# An antibody Fv against a DUF4160 protein from Flavobacteriia

The starting design is an antibody Fv modelled against a DUF4160 domain-containing protein from Flavobacteriia. All structures and binding effects here are computed; none has been measured.

Target: MPKIAIYKFLTFFIFAYDALNEPPHLHIVKEKGNRQRSAKIWLETFKVAEKGTLNEKELNQAISLIKKNQIILIDSFNKVKNGQKITTIKLK

Starting Fv: VH: EVQLLESGGGLEQPGGSLRLSCVVSGFTYDNGVMNWVRQAPGKGLEWVAIIDVDFGLKYHADSVKGRFTISRDDSKNTLFLQMNNLRAEDTAVYYCTTGDSSYGFPNFDFWGQGTLVTVSS VL: DIVMTQSPLSLPVSPGEPASISCRSTQSAKRGDNNFLDWYLQKPGQSPQLLIYLASNRFSGVPDRFSGSGSGTYFTLKISRVEAEDFGVYYCVQGSQVPPTFGQGTKLEIK

A model of the two together, with the target as the first chain:
Amino acid sequence: MPKIAIYKFLTFFIFAYDALNEPPHLHIVKEKGNRQRSAKIWLETFKVAEKGTLNEKELNQAISLIKKNQIILIDSFNKVKNGQKITTIKLK
Amino acid sequence: EVQLLESGGGLEQPGGSLRLSCVVSGFTYDNGVMNWVRQAPGKGLEWVAIIDVDFGLKYHADSVKGRFTISRDDSKNTLFLQMNNLRAEDTAVYYCTTGDSSYGFPNFDFWGQGTLVTVSS
Amino acid sequence: DIVMTQSPLSLPVSPGEPASISCRSTQSAKRGDNNFLDWYLQKPGQSPQLLIYLASNRFSGVPDRFSGSGSGTYFTLKISRVEAEDFGVYYCVQGSQVPPTFGQGTKLEIK
């Protein structure tokens, strides 16, 4: 479950168990812990597939970050999909 | 050095419960995962469950789904397997494992010594 | 589930001889450019230990007499010269799909 990117309290990662035949997407959690349910957002359309434990403000912030960094996030998704090791990106 | 030490195995009757523990030390992966893998006596290996170290996201094998629950106590570096409604086919040595999921593939890099669970009438 | 089939199930060898073990999957273990196929050794009375990951990469501390190869649905583990500490049961495992599934094991035993 590699971490793709971090921004403050948000962590963006890929859940490889469901990713192999789907369009580019990311899972997002706020803060670390074992009671999280991830949000799921499509990288190409910015649509929210699942809200998880994120509220609307946090979802909108995640969407804004995804829009701003779309190209590198899709590249990272494709690397993981292709079984390549990645380094976590600190978003700005 | 990564060290894993399982405990909590024993003899139970069908329908009974057990809780396995695994104390982990020296494990420092950024994308770490922990697993339970079991081996019935004289048989091969079967994956049971996985938990993500950072986020606590869990996944269970269909054979144990609804009966077993993997969990962690981050403050004690301890992995757990709560085993409910035990069946004879759950009889096995249970190993805890850790690995690096940087490739998006859970690896079983390091293994404990195992703890035996026996379920019989 | 992906079924992993190993051959042979028992392989008698003398120390110093080469050994070759095969593993076949009912579906491809390839995801992108990588084959998610690992090899493990379980020595008598011990827990399994990782030998080869992603079909061909030796894990830390594994001697270079061990090599893995193959792609897709067919994989091979080779030992160029078997040593006394190499005897035990070898397992392949696929991780391209959930659940990860193990082969039934190949027992490498002294001839």

Numbering runs sequentially along each chain, and binder residues are marked VH or VL. In CDR-H1, VH Asn31 rests on target Pro2 and hydrogen-bonds to the Lys3 backbone. In CDR-H2, VH Phe55 and Leu57 cover target Phe13, while VH Asp54 pairs with target Lys3 and Lys32. CDR-H3 reaches target Tyr17 and Lys85, and CDR-L1 meets the target's Asn82–Gly83 turn. Each mutant is built from the best design so far, the incumbent, and compared with it.

## The CDR loops around the target

Does the mutant with VH Pro106Asn and VL Asn34Asp show enhanced predicted affinity over the incumbent? No, diminished. VH Pro106 lies against target Tyr17, and VL Asn34 hydrogen-bonds to the target backbone at Asn82 and Gly83. The mutant has no reliable pose. Aspartate cannot donate a hydrogen bond as asparagine can, but either mutation could be responsible.

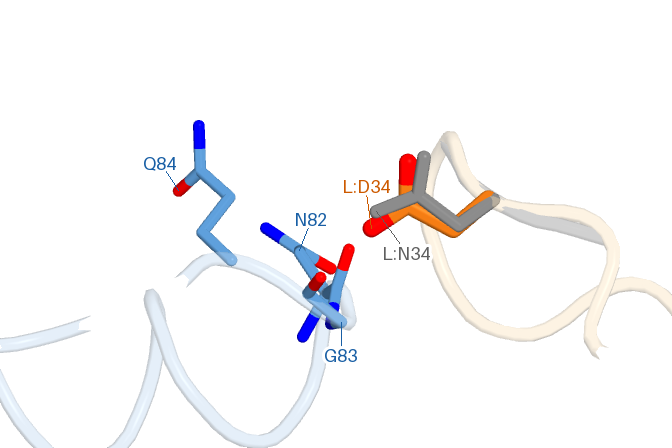
VL Asn34Asp, laid onto the earlier pose, beside target Asn82, Gly83 and Gln84, with the old side chain gray, the new one orange and the target blue. Dashes in these pictures mark polar contacts in a single prediction; only those that persist from model to model count as bonds in the text.

Up, down, or flat: predicted binding after VH Asn31Ile and VL Asn34Ala? Sharply down. Both asparagines hydrogen-bond to the target backbone, at Lys3 and the Asn82–Gly83 turn respectively, and neither replacement has a polar side chain. That may be the cost, though the model cannot place this mutant with confidence.

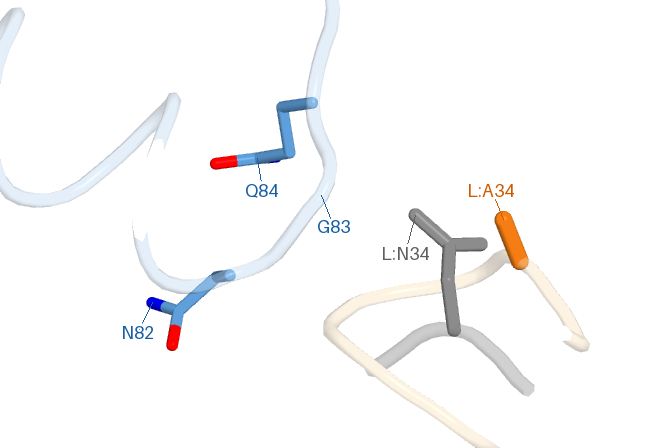
VL Asn34Ala beside target Asn82, Gly83 and Gln84.

Is the mutant with VH Phe55Leu and VH Phe105Tyr predicted to be a better binder, a worse one, or equivalent? Better, and it becomes the incumbent. VH Leu55 keeps the ring's contacts with target Lys3, Thr11 and Phe13, giving up Val29. VH Tyr105 lies against target Ala16 and Tyr17, where phenylalanine had no steady contact. Either gain in fit could outweigh the hydrogen bonds lost to target Met1 and Gly33.

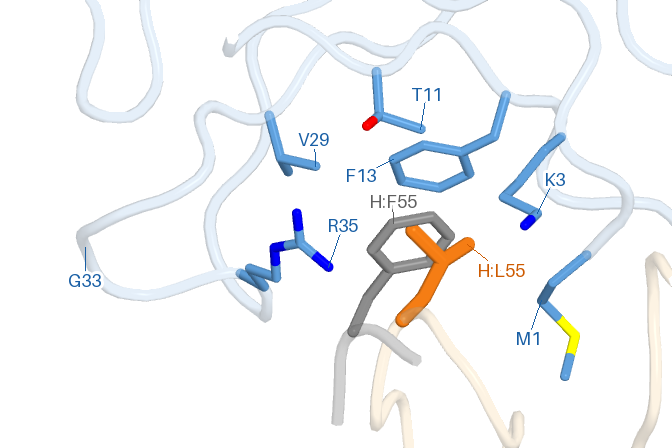
VH Phe55Leu with target Lys3, Thr11, Phe13 and Val29.

Which is expected to bind more tightly, the incumbent or a mutant with VH Tyr59Asp and VH Asp100Tyr? The incumbent, by far. VH Tyr59 covers target Met1, Phe15 and Tyr17, a greasy surface ill suited to a carboxylate. VH Asp100 only grazes target Lys85 but may complement its charge. With no dependable pose for the mutant, both explanations remain guesses.

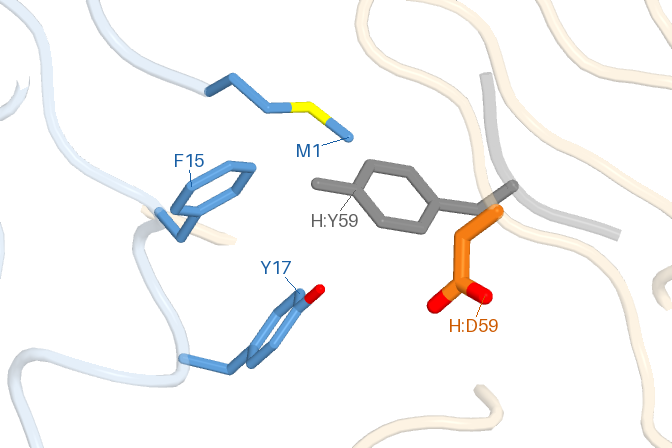
VH Tyr59Asp with target Met1, Phe15 and Tyr17.

With VL Asn34Thr and VL Pro99Ser, is modelled binding tightened or loosened? Tightened, by the look of it, and both mutations are carried forward. VL Asn34 by now only brushes target Gly83 and Gln84, whereas threonine hydrogen-bonds to the Asn82 backbone. A short hydroxyl side chain plausibly suits this turn. Neither residue at VL 99 holds a target contact, though an indirect effect is possible.

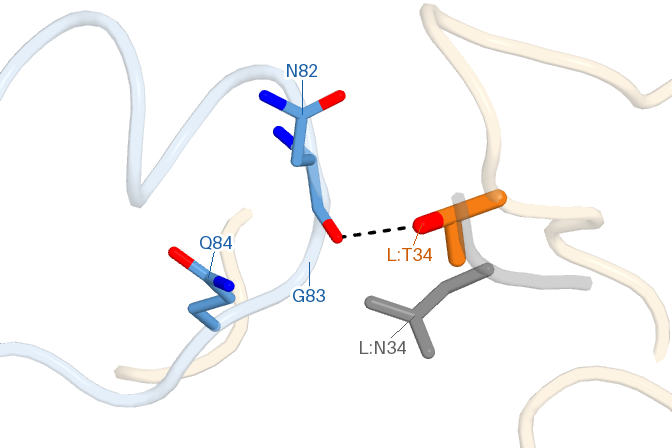
VL Asn34Thr beside target Asn82, Gly83 and Gln84.

## CDR-H3 and the hydrophobic patch

If the incumbent acquires VH Asp100Tyr and VH Tyr103His, which way should predicted binding move? Steeply downward, most likely. VH Tyr103 rests on target Gly83 and Lys85, and histidine offers a smaller, more polar ring. No trustworthy pose emerges. This second setback involving VH Asp100Tyr casts suspicion on removing the acid near Lys85, without isolating it.

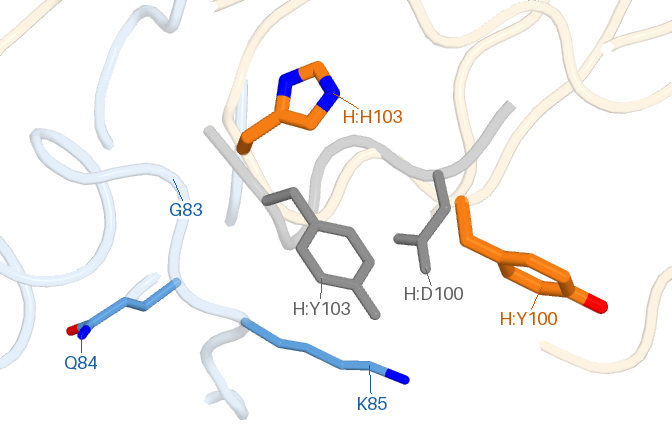
VH Tyr103His and Asp100Tyr, laid onto the earlier pose, near target Gly83, Gln84 and Lys85.

Do VH Leu57Ile and VH Pro106Ile enhance predicted affinity? Yes, and the mutant takes over as incumbent. VH Ile57 retains leucine's contacts with target Met1, Phe13 and Phe15, dropping Gln36. VH Pro106 only skims target Tyr17, while isoleucine packs against it and forms a hydrogen bond through its backbone. Replacing proline frees a backbone NH, which may help. The VL Gly95 backbone also gains a bond to Tyr17.

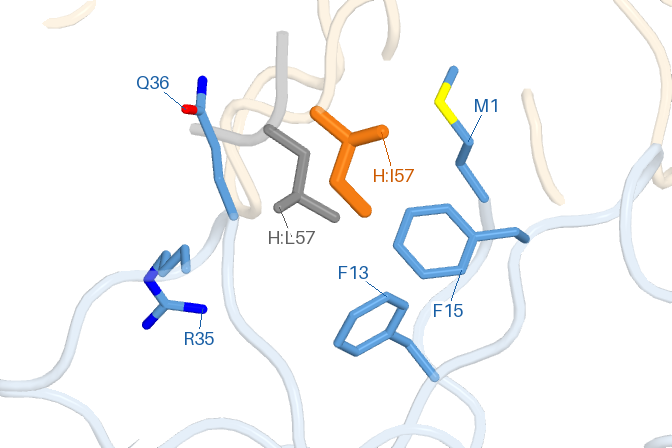
VH Leu57Ile with target Met1, Phe13, Phe15 and Gln36.

After VH Tyr59Asp and VH Tyr103Ser, is computed binding up, down, or flat? Down. The tyrosines lie against target Met1 and Lys85 respectively, and their small replacements make only glancing contacts. The VH Ser102 backbone also loses its bond to target Ile86. A new salt bridge from VH Asp100 to target Lys85 apparently cannot make up the difference.

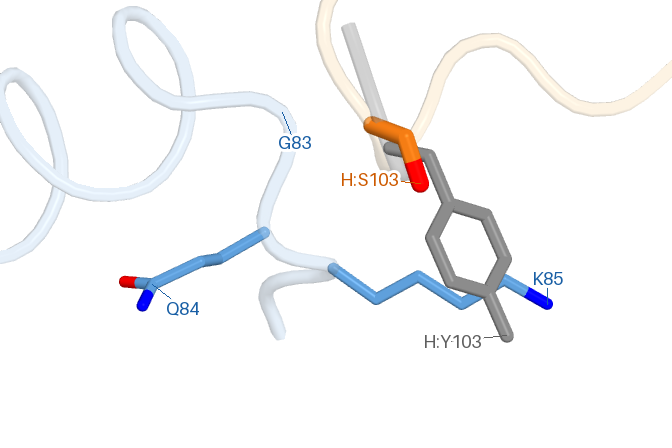
VH Tyr103Ser near target Gly83, Gln84 and Lys85.

Does VH Ile50Val make a better, worse or equivalent binder in the model? A better binder, and the new incumbent. The shorter side chain nearly lets go of target Met1, and VH Ile106 picks up that contact as VH Ile57 loses it. VH Asp30 and VL Thr34 gain hydrogen bonds to the target backbone at Thr88 and Gly83, while bonds to Lys81 and Tyr17 disappear. Trimming a methyl group may let the interface settle more comfortably.

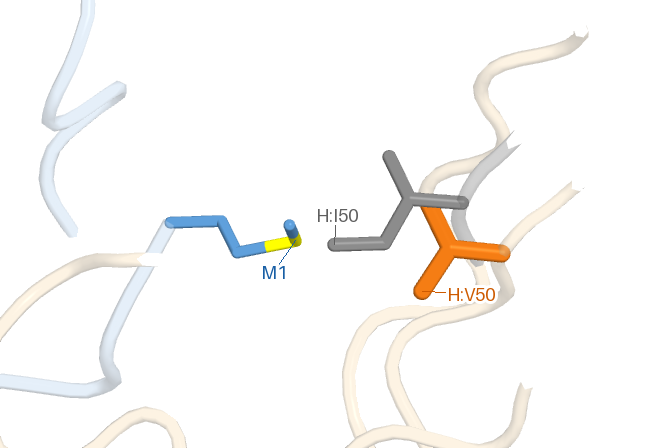
VH Ile50Val beside target Met1.

## Around target Lys3 and Phe13

Between the incumbent and a mutant with VH Asn31Tyr and VL Gly95Gln, which is predicted to hold the target more tightly? The incumbent, by a wide margin. VH Tyr31 bonds to target Thr88 but loses asparagine's contact with Pro2 and its bond to the Lys3 backbone. Neighbouring VH Asp30 loses its bonds to Lys3 and Thr88, suggesting that the ring disturbs a close polar fit. VL 95 just grazes target Tyr17 either way, though replacing glycine could strain its loop.

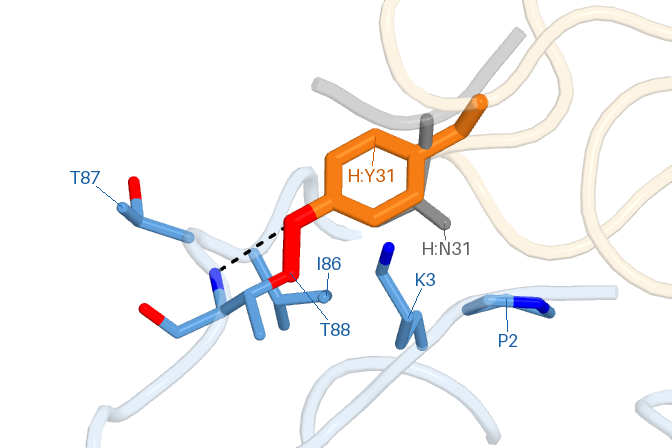
VH Asn31Tyr with target Pro2, Lys3 and Thr88.

Do VH Asp52Val and VH Leu55Phe tighten or loosen predicted binding? They appear to loosen it greatly. VH Val52 sits more firmly on target Met1 than aspartate does, and VH Phe55 adds target Thr11 and Val29 to leucine's Lys3 and Phe13. Yet VH Tyr59 and Ile106 lose Met1, and VH Asp30 loses its bond to the target Thr88 backbone. The local gains may displace better contacts.

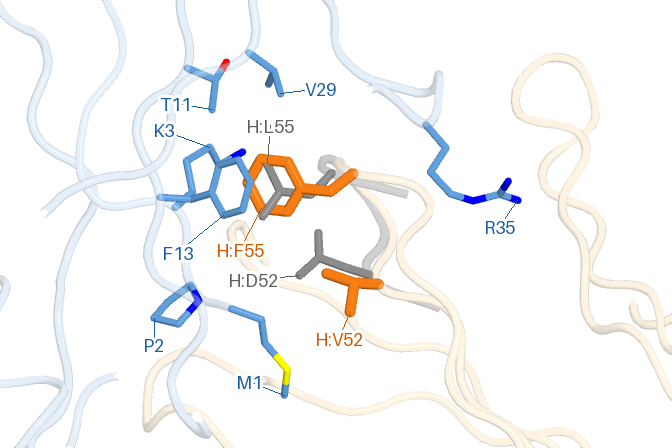
VH Leu55Phe and Asp52Val with target Met1, Lys3, Thr11, Phe13 and Val29.

Suppose the incumbent takes on VH Ile57Thr and VH Tyr103Phe: where does modelled binding go? Downward, most likely. VH Thr57 keeps target Phe15 but loses Phe13, as might be expected of a smaller, more polar residue. VH Phe103 lies on target Lys85 just as tyrosine does. The contacts point toward VH 57, although the missing tyrosine hydroxyl could matter too.

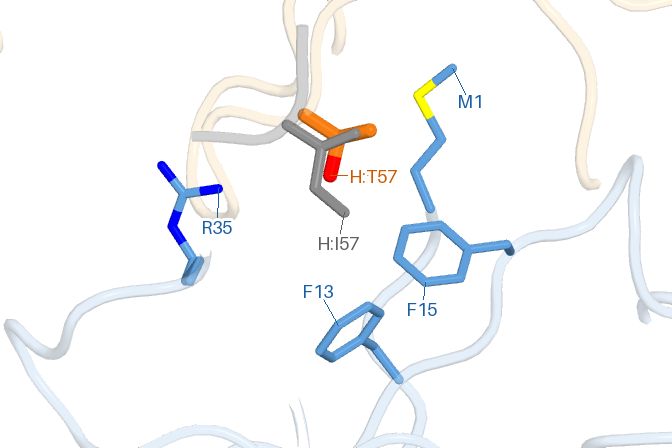
VH Ile57Thr with target Phe13 and Phe15.

Is predicted affinity enhanced by VH Leu55Ala? No, diminished. Alanine still touches target Phe13 but cannot reach Lys3 as leucine does. Since this is the only mutation, the likely lesson is that a methyl group underfills the site.

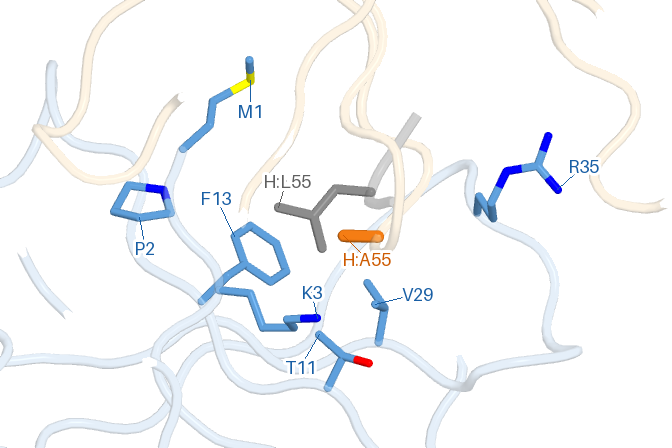
VH Leu55Ala with target Lys3 and Phe13.

## The loop from target Lys81 to Ile86, and CDR-H2

Up, down, or flat: expected binding with VH Ser102Lys and VL Gly32Arg? Far down. VH Lys102 preserves serine's packing on target Lys85 and its backbone bond to Ile86, but brings a positive charge close to Lys85. VL Arg32 settles on target Asn82, where glycine merely brushes Lys81 and Asn82. Repulsion from this lysine-rich stretch is a reasonable inference for either mutation.

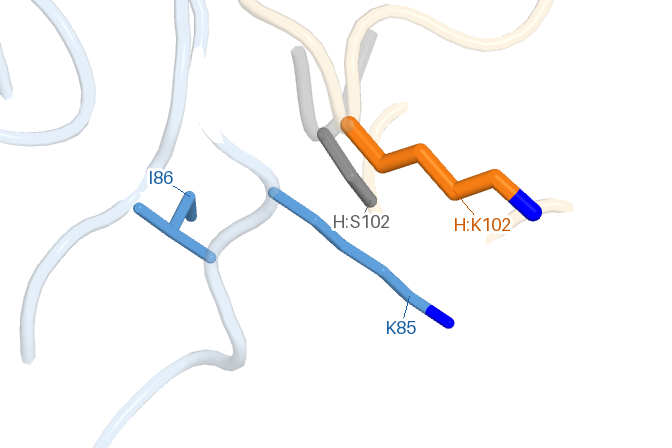
VH Ser102Lys beside target Lys85 and Ile86.

How does the model rate VH Leu55Phe with VL Thr34Lys: better binder, worse, or equivalent? Much worse. VL Lys34 still touches target Gly83 but forfeits threonine's bonds to the Asn82 and Gly83 backbone. VH Phe55 again extends to target Thr11 and Val29, and VH Asp30 again loses the target Thr88 backbone. Both mutations may contribute.

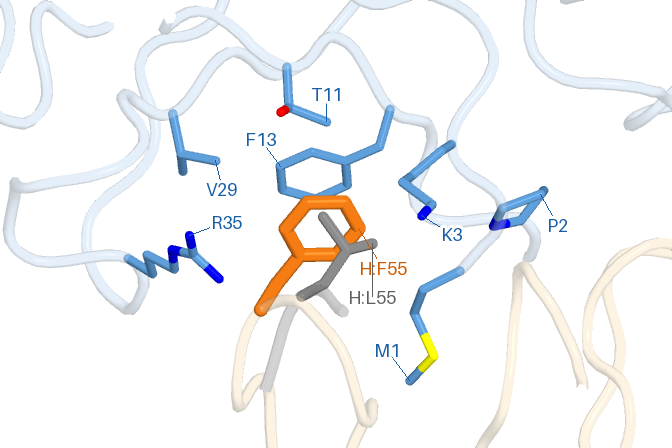
VH Leu55Phe with target Lys3, Thr11, Phe13 and Val29.

Compare the incumbent with a mutant carrying VL Phe36Glu and VL Ser99Pro: which has the tighter predicted binding? The mutant, which becomes the incumbent. VL Glu36 largely gives up phenylalanine's contact with target Gly83, and the restored VL Pro99, like serine, has no steady target contact. VL Arg31 leaves target Leu20 and Val80, packs on Ala16 and Asn82, and bonds to the Ala16 backbone. Glutamate may help position that arginine or complement the target's lysines, but its effect is not isolated.

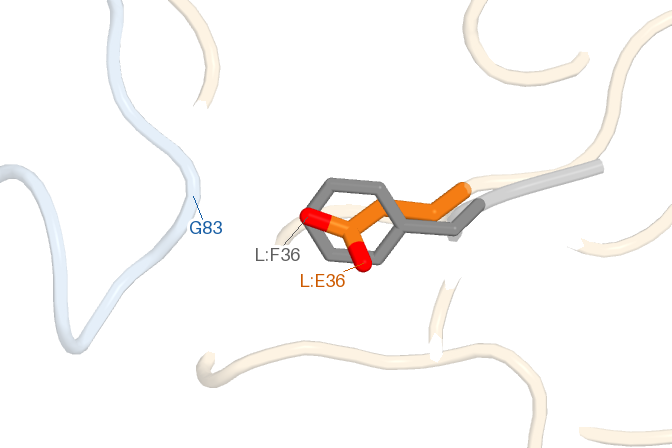
VL Phe36Glu beside target Gly83.

## The heavy chain at the target's N-terminus

With VH Asn31His and VH Asp54Met, is computed binding tightened or loosened? Greatly loosened, it seems. VH His31 retains asparagine's bonds to target Lys3 and Thr88, but VH Asp30 loses its own, as it did beside tyrosine. VH Met54 merely lies against target Lys3, where aspartate forms a salt bridge. Crowding and lost charge pairing are both plausible causes.

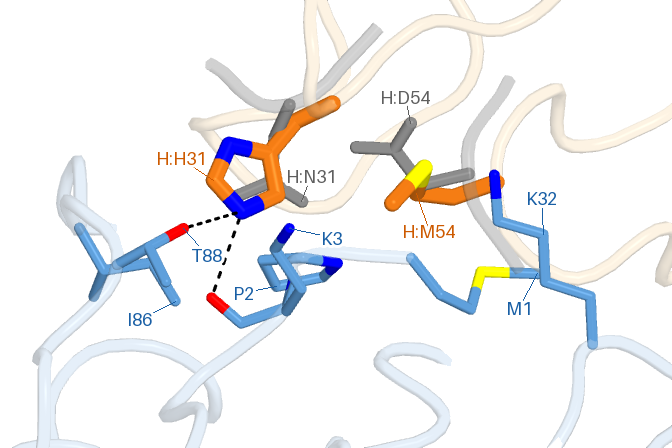
VH Asn31His and Asp54Met with target Pro2, Lys3 and Thr88.

Were the incumbent to acquire VH Leu55Phe alone, which way would predicted binding move? Strongly downward, most likely. Leucine now rests only on target Phe13, while the ring also touches Met1, Lys3, Thr11 and Val29. VH Asp30 gains a salt bridge to target Lys3 but once more loses the Thr88 backbone. Here phenylalanine alone accounts for the drop, perhaps because its bulk shifts the neighbouring loop. More contact need not mean a better fit.

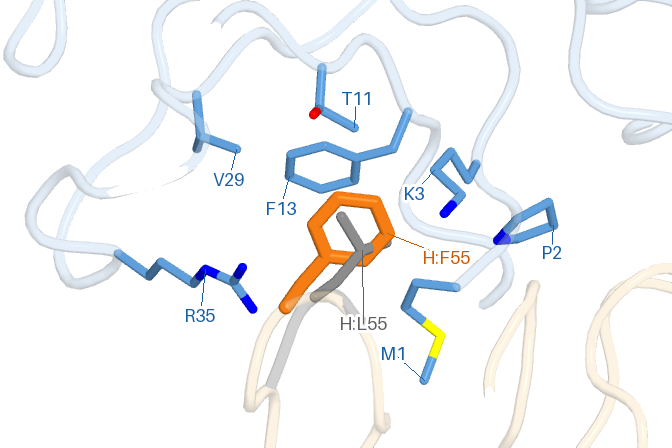
VH Leu55Phe with target Met1, Lys3, Thr11, Phe13 and Val29.

## What the target favors

The best design overall is the incumbent formed by VL Phe36Glu and Ser99Pro. It differs from the start by VH Ile50Val, Phe55Leu, Leu57Ile, Phe105Tyr and Pro106Ile, and by VL Asn34Thr and Phe36Glu. Its predicted binding is far better than the starting design's, with a confidently modelled interface.

Final Fv: VH: EVQLLESGGGLEQPGGSLRLSCVVSGFTYDNGVMNWVRQAPGKGLEWVAVIDVDLGIKYHADSVKGRFTISRDDSKNTLFLQMNNLRAEDTAVYYCTTGDSSYGYINFDFWGQGTLVTVSS VL: DIVMTQSPLSLPVSPGEPASISCRSTQSAKRGDTNELDWYLQKPGQSPQLLIYLASNRFSGVPDRFSGSGSGTYFTLKISRVEAEDFGVYYCVQGSQVPPTFGQGTKLEIK

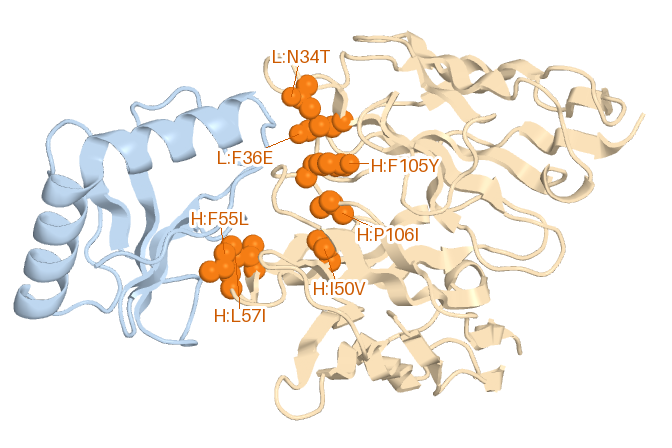
The whole final complex, with the target pale blue, the binder pale orange and side chains that differ from the start as orange spheres.

On the hydrophobic surface of target Met1, Phe13, Phe15 and Tyr17, the predictions favor medium aliphatic side chains: leucine at VH 55, isoleucine at VH 57 and 106, and the smaller valine at VH 50, with VH Tyr59 retained alongside. Around target Lys3 and Thr88, they favor compact polar residues, VH Asp30 and Asn31, with VH Asp54 supplying a salt bridge.

Along the target's Asn82–Ile86 loop, the favored designs keep serine at VH 102 for a backbone pairing without added charge, tyrosine at VH 103 against Lys85, and threonine at VL 34 to bond with the turn. VL Arg31 spans target Ala16 and that same turn.

The clearest things to avoid are phenylalanine and alanine at VH 55, each tested alone. Paired mutations also argue, less directly, against rings at VH 31, losing the acids at VH 54 and 100, shrinking the residues at VH 57, 59 and 103, and adding positive charge near target Lys81 and Lys85.